Substitutions in a minibinder against ribosomal protein S9

The target was the bacterial 30S ribosomal protein S9.

Target sequence: MIGVQKVEVKVPKGEVPERGARKRAVARVWIWQKNNPNPTHEIFINRIPYDKYFQDKYLQIVVRRPFELTQRTEKYVVFATVEGGGPSAQAQAVAHGIAKALVKKEPDLRKILKLHGLLTRDPREVERKKYGRRKARKTQQWKKR

Starting binder: GNRELFDAVMEVNAAYLGRMAAKRARGEDEATPEEREEFMRLHARFLELRALLTANGVSGETFLRWLVEFADELERRAQ

Predicted complex (target, then binder):
């Protein structure tokens, strides 16, 4: 299949976007179920397939990460708009918006996305929670296996 | 065994988050070439470990359930 871009993506009526942000970048992310489940990442950013919008393979991984961590690639289509910031901030804003949209569709995914740092604006907060409170940290020393 | 693989997944995620935090503490959004390679390596390692768990009979739904149980345990320890 030729990598033909689909520039006309129709958001289903009634879908409300989730806002993602990183530094000066702001994303608005709509997500809905695919008509036919498939392993292809159907992610469209500013009316362009995500891997054409972000040609940097690292940033493509950043955008895909919420789906790959939750194993929901086959289930959803993503339409996003993003503005402001540079490419890295934009990719992170989109990923943040995707994570929030996934939680809205499937609340059970919240703990998983939070555990992997995709719902927080400050990654150091997630790192601090991984270590736990000082008392809980002391109790967890056996995990140094 | 599956426990060791799951622990390795969580260590990879912690490493990813720690490096992301260190990058942001430098006041920079753009990853250096070395940082990009490391982030991509850590993500590839995550996918590899997940594939190993699948090969050992751990379904995607079981893996997600283990992640939830792990998160719940961390919350209980924090109380």
């Amino acid at each position: 299949m030729i990598g033909v871009q689909k520039v006309e993506v129709k958001v289903p009526k009634g879908e409300v976007p989730e806002r993602g942000a990183r530094k000066r970048a702001v994303a608005r992310v709509w997500i809905w179920q695919k008509n036919n489940p498939n392993p292809t990442h159907e992610i469209f950013i500013n009316r362009i397939p995500y891997d054409k919008y972000f040609q940097d393979k690292y940033l493509q991984i950043v955008v895909r990460r919420p789906f790959e961590l939750t194993q929901r690639t086959e289930k959803y289509v993503v339409f996003a708009t993003v503005e402001g910031g540079g490419p890295s901030a934009q990719a992170q804003a989109v990923a943040h918006g995707i994570a929030k949209a996934l939680v809205k569709k499937e609340p059970d995914l919240r703990k998983i996305l939070k555990l992997h740092g995709l719902l927080t604006r400050d990654p150091r907060e997630v790192e601090r929670k991984k270590y736990g409170r000082r008392k809980a940290r002391k109790t967890q020393q056996w995990k140094k296996r | 065994g599956n426990r060791e693989l799951f622990d390795a997944v969580m260590e990879v995620n912690a490493a990813y988050l720690g490096r992301m935090a260190a990058k942001r503490a430098r006041g920079e959004d753009e990853a250096t070439p070395e940082e990009r390679e490391e982030f991509m390596r850590l993500h590839a390692r995550f996918l590899e470990l997940r594939a190993l768990l699948t090969a050992n009979g751990v379904s995607g739904e079981t893996f997600l359930r283990w992640l939830v149980e792990f998160a719940d345990e961390l919350e209980r320890r924090a109380q």

All structures and binding effects described here were predicted by computer, not measured in a laboratory.

1. The first variant was p.Glu75Gln, in the binder's third helix, where glutamate only grazed target Lys111. The modelled interaction was about as strong as before, so the starting design stayed. Gln75 made no lasting contact and the binder shifted its pose; the charge probably contributed little.

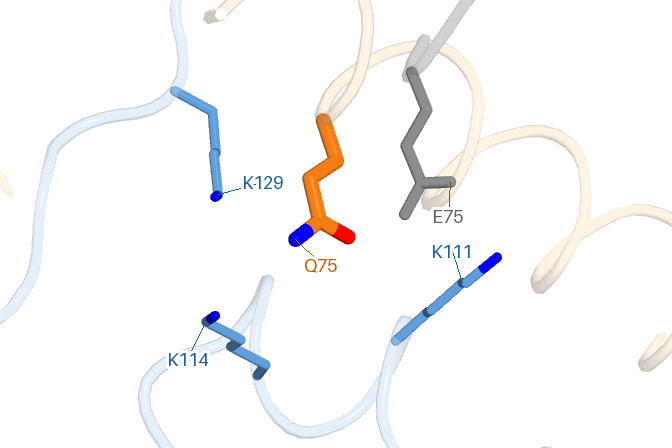
The p.Glu75Gln substitution with target Lys111, Lys114 and Lys129, showing the old side chain in gray, the new in orange and target residues in blue. Only one of the repeated predictions is pictured each time, with dashes for its possible hydrogen bonds; a bond that most other predictions lack is treated as absent in the text.

2. In helix 1, p.Leu17Gln replaced a leucine that brushed target Leu115, His116 and Gly117. The modelled interaction got stronger, making this the best design so far. Gln17 lay against His116 and hydrogen-bonded to the backbone of Leu115. An amide probably suited this spot because it could engage a backbone group that leucine could not.

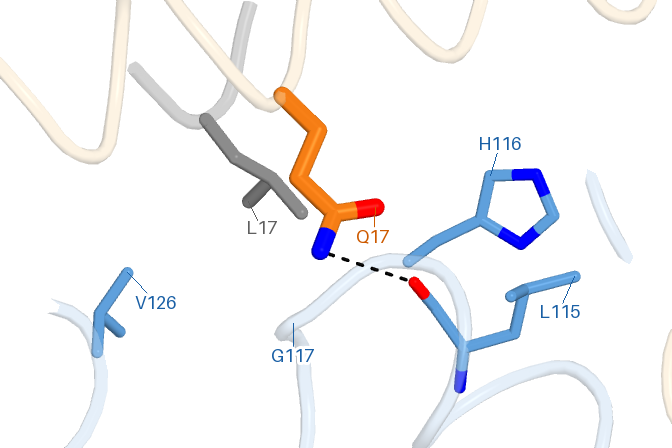
The p.Leu17Gln substitution with target Leu115, His116, Gly117 and Val126.

3. The substitution p.Leu67Gln changed a helix 3 leucine resting on target Ile112. Predicted binding strengthened, and the substitution was carried forward. Gln67 preserved that packing and added hydrogen bonds to target His116 and the Leu69 backbone. These bonds likely explained the gain, which came even though others disappeared, including that of binder Gln17.

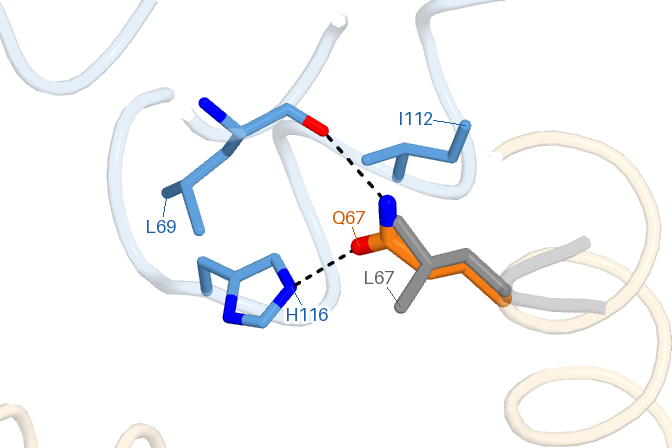
The p.Leu67Gln substitution with target Leu69, Ile112 and His116.

4. Before p.Arg36Tyr, the helix 2 arginine formed a salt bridge with target Asp56 and leaned on target Tyr58. The modelled interaction held steady, and the variant was set aside. Tyr36 kept only the Tyr58 contact, suggesting that the salt bridge was dispensable.

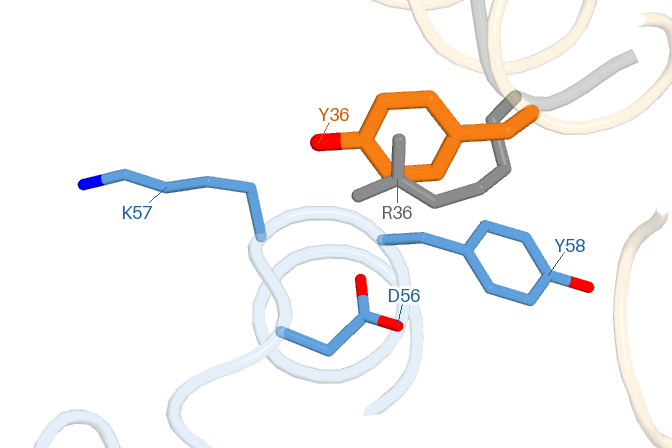
The p.Arg36Tyr substitution with target Asp56, Lys57 and Tyr58.

5. In p.Asn13Leu/p.Arg36Met, the helix 1 asparagine had hydrogen-bonded to target Arg65 and touched His116, while the arginine had contacted target Asp56 and Tyr58. Predicted strength hardly moved, so neither substitution was kept. Leu13 traded its hydrogen bond for packing on target Leu69 and stayed against His116. Met36 retained Tyr58, again suggesting that packing sufficed there.

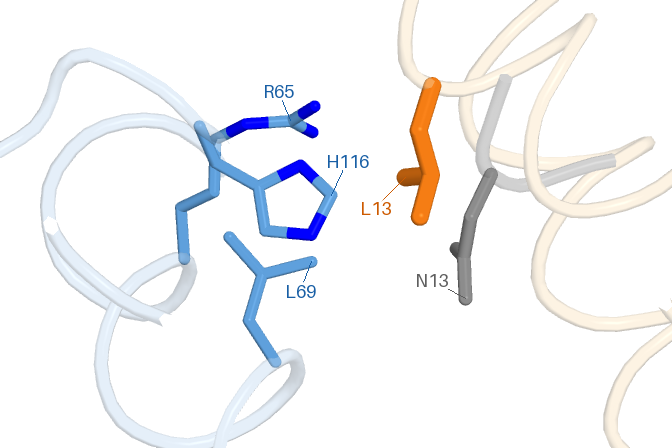
The p.Asn13Leu substitution with target Arg65, Leu69 and His116.

6. The variant p.His43Asn/p.Gln67Ala altered a helix 2 histidine lying on target Ile61 and the glutamine bonded to target Leu69 and His116. The modelled interaction became far weaker, and the pair was discarded. Asn43 still touched Ile61 and Ala67 still touched target Ile112, but the glutamine's hydrogen bonds were gone. Their loss was a likely cause, although the substitutions were not tested separately.

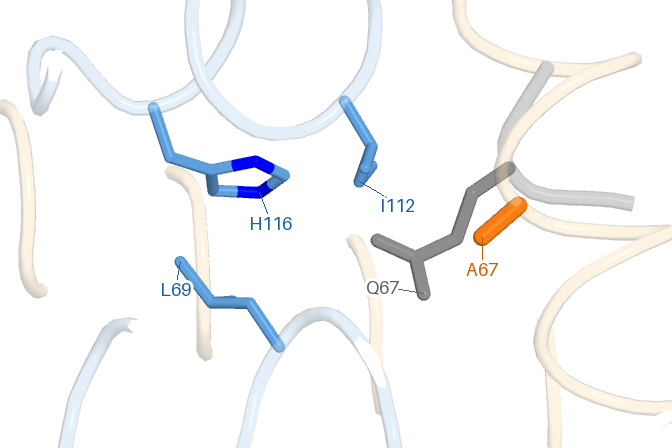
The p.Gln67Ala substitution with target Leu69, Ile112 and His116.

7. With p.Glu61Lys, the charge was reversed at a helix 3 position that formed a salt bridge with target Arg72. No clear change in the modelled interaction followed, and glutamate stayed. Lys61 had no stable partner. The bridge may have been worth little, as is common for charge pairs exposed to water.

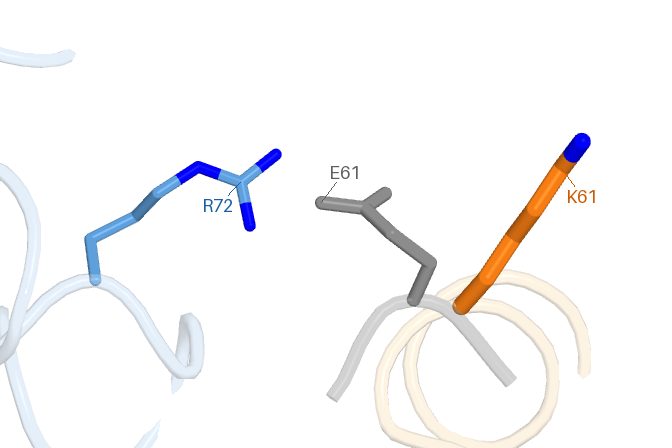
The p.Glu61Lys substitution with target Arg72.

8. Next, p.His43Gly removed the side chain that rested on target Ile61. Predicted binding was comparable, and the variant was not adopted. Gly43 scarcely reached Ile61, while binder Lys23 gained a hydrogen bond to target Ser88. This tolerance pointed toward position 67 as the source of the loss in variant 6, without ruling out harm from Asn43.

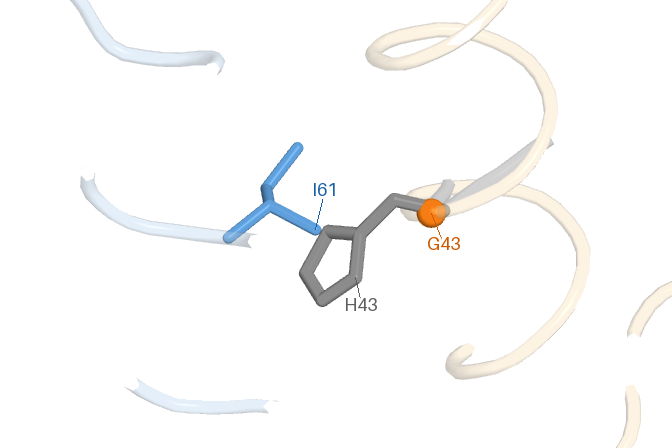
The p.His43Gly substitution with target Ile61, the old binder overlaid on the new pose.

9. In helix 1, p.Met20Gly took away a methionine packed against target Tyr58. The modelled interaction stayed level, and the best design so far stood. Gly20 made no persistent contact. Methionine was perhaps redundant because helix 2 also covered that ring.

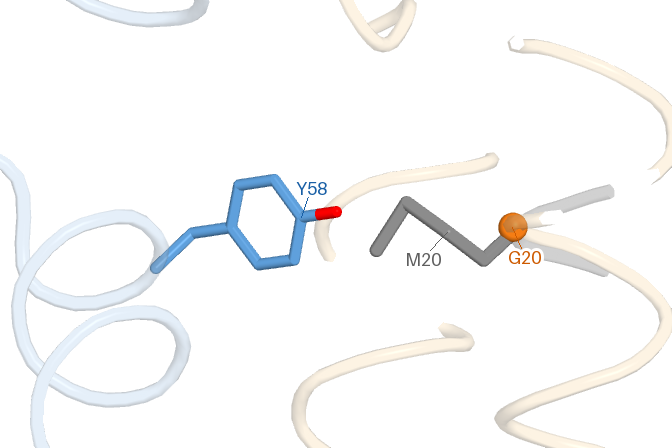
The p.Met20Gly substitution with target Tyr58.

10. The substitution p.Arg50Asn shortened a helix 2 side chain that hydrogen-bonded to target Gln71. It made little difference to predicted strength and was not kept. Asn50 only skimmed Gln71. The bond was either minor or offset by new contacts, such as those between binder His43 and target Glu68.

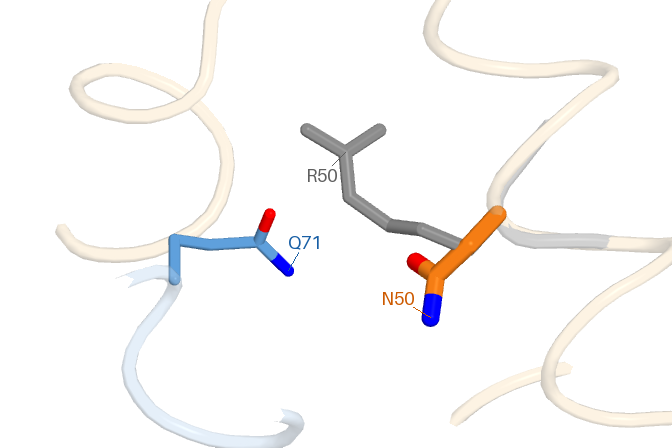
The p.Arg50Asn substitution with target Gln71, the old binder overlaid on the new pose.

11. The pair p.Tyr16Lys/p.Gly60Pro replaced a helix 1 tyrosine lying against target Ile61 and Arg65, and a helix 3 glycine in faint contact with target Gln71. The modelled interaction got weaker, so both were dropped. Pro60 packed against Gln71, while Lys16 lost the ring's packing and put a positive charge near Arg65. Lost packing and repulsion were plausible causes, but proline's rigid backbone could also have contributed.

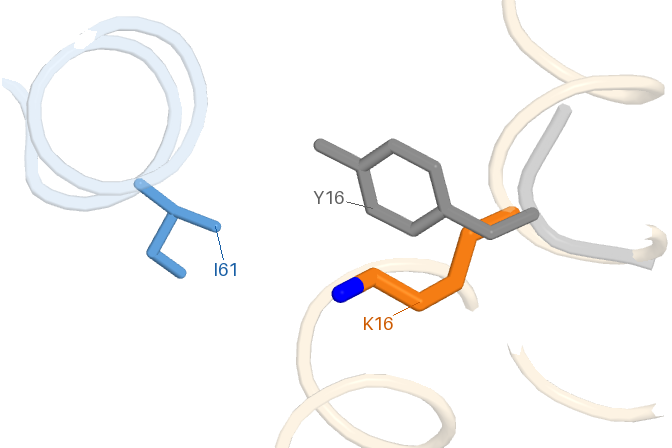
The p.Tyr16Lys substitution with target Ile61, the old binder overlaid on the new pose.

12. In p.Tyr16Asn/p.Arg50Lys, the same tyrosine was changed along with the arginine bonded to target Gln71. Predicted binding weakened, and the variant was abandoned. Asn16 barely reached target Arg65, and Lys50 touched Gln71 without a hydrogen bond. Since position 50 had tolerated asparagine, the missing ring was the likelier cause, and repulsion was not needed to explain this loss.

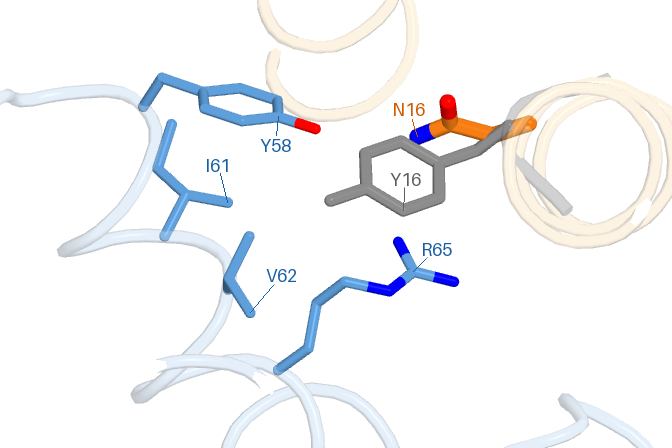
The p.Tyr16Asn substitution with target Tyr58, Ile61, Val62 and Arg65.

13. The variant p.Phe39Tyr/p.Glu61Val changed a helix 2 ring set against target Tyr58 and the glutamate paired with target Arg72. The modelled interaction was essentially unchanged, and neither was retained. Tyr39 preserved the ring contact, while Val61 had no regular partner. Once more the salt bridge appeared optional.

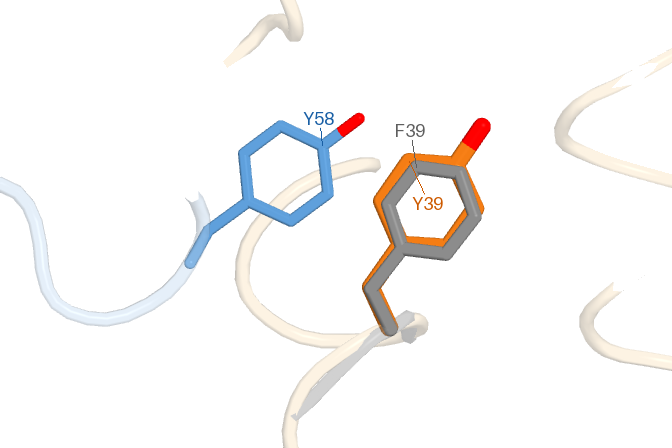
The p.Phe39Tyr substitution with target Tyr58, the old binder overlaid on the new pose.

14. In helix 3, p.Val68Leu enlarged a side chain packed on target Ile112. Predicted strength remained similar, so valine stayed. Leu68 met the same residue, suggesting that either hydrophobic side chain covered it adequately.

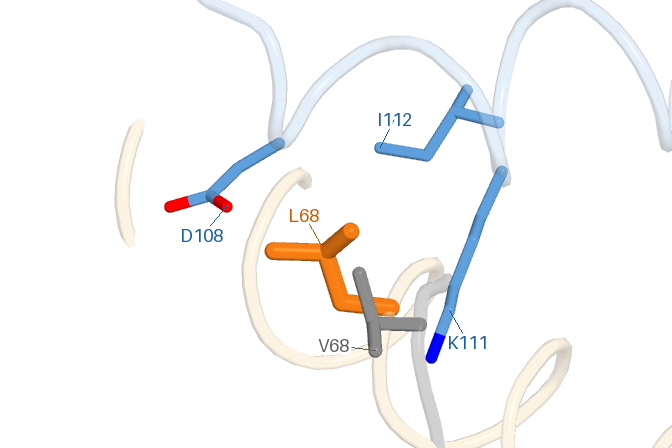
The p.Val68Leu substitution with target Asp108, Lys111 and Ile112.

15. The pair p.Ala31Pro/p.Leu49Val altered an alanine touching target Tyr58 from the loop between helices 1 and 2, and a helix 2 leucine with no stable target contact. The modelled interaction grew stronger, and both entered the best design so far. Pro31 only brushed Tyr58 and Val49 stayed out of contact, so their own contacts did not explain the gain. Nearby, binder Asp29 reached target Arg22 and binder Glu30 formed a salt bridge with target Lys23, while binder Tyr16 lost its packing on target Arg65. Proline may have steadied the acidic loop against these basic residues, but neither substitution was tested alone.

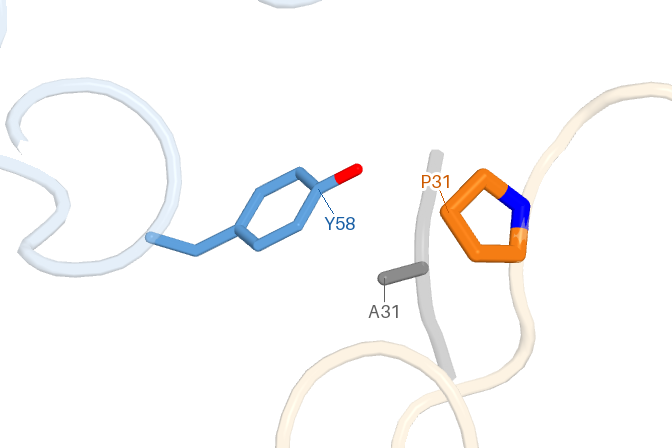
The p.Ala31Pro substitution with target Tyr58.

16. With p.Phe46Tyr, a hydroxyl was added to a helix 2 ring lying on target Leu69 and His116. The modelled interaction neither strengthened nor weakened appreciably, and phenylalanine stayed. Tyr46 still packed on Leu69 and hydrogen-bonded to its backbone, but lost His116. The gain and loss may have cancelled.

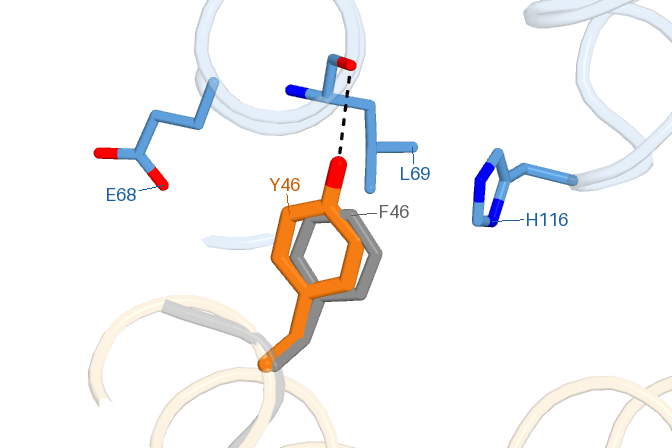
The p.Phe46Tyr substitution with target Glu68, Leu69 and His116.

The best design overall was variant 15, carrying p.Leu17Gln/p.Ala31Pro/p.Leu49Val/p.Leu67Gln. Its modelled interaction was far stronger than that of the starting design, and its interface was predicted with confidence.

Final binder: GNRELFDAVMEVNAAYQGRMAAKRARGEDEPTPEEREEFMRLHARFLEVRALLTANGVSGETFLRWQVEFADELERRAQ

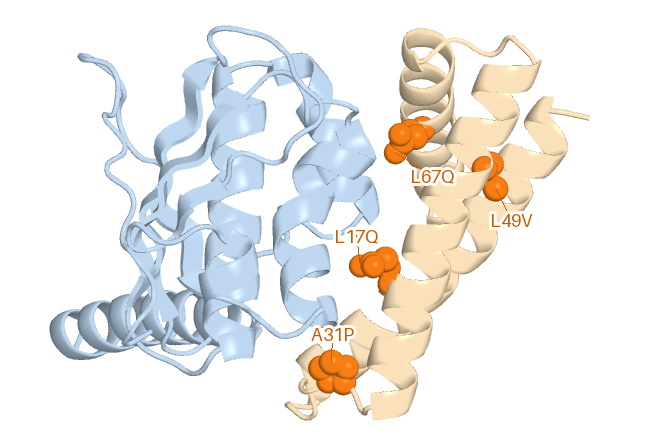
The whole final complex, with the target in pale blue, the binder in pale orange and side chains differing from the start as orange spheres.

The predictions favored a broad hydrophobic face with well-placed polar groups. Binder Phe39 and Met40 covered target Tyr58 and Ile61, and binder Phe46 covered target Leu69. Binder Leu64 and Val68 met target Ile112, while binder Met10, Phe70 and Ala71 met target Leu115. Glutamine was preferred to leucine at binder positions 17 and 67, both beside target His116, with Gln67 also bonding to the target's Leu69 backbone. Proline at 31 with valine at 49 was favored as a pair, accompanied by acidic binder Asp29 and Glu30 facing target Arg22 and Lys23.

The predictions argued against replacing Gln67 with alanine or Tyr16 with lysine or asparagine, though that evidence came from paired substitutions and Tyr16 was not a prominent contact in the final model. Salt bridges from binder positions 36 and 61 appeared optional, and single substitutions at 20, 43, 46, 50, 68 and 75 brought no clear predicted benefit.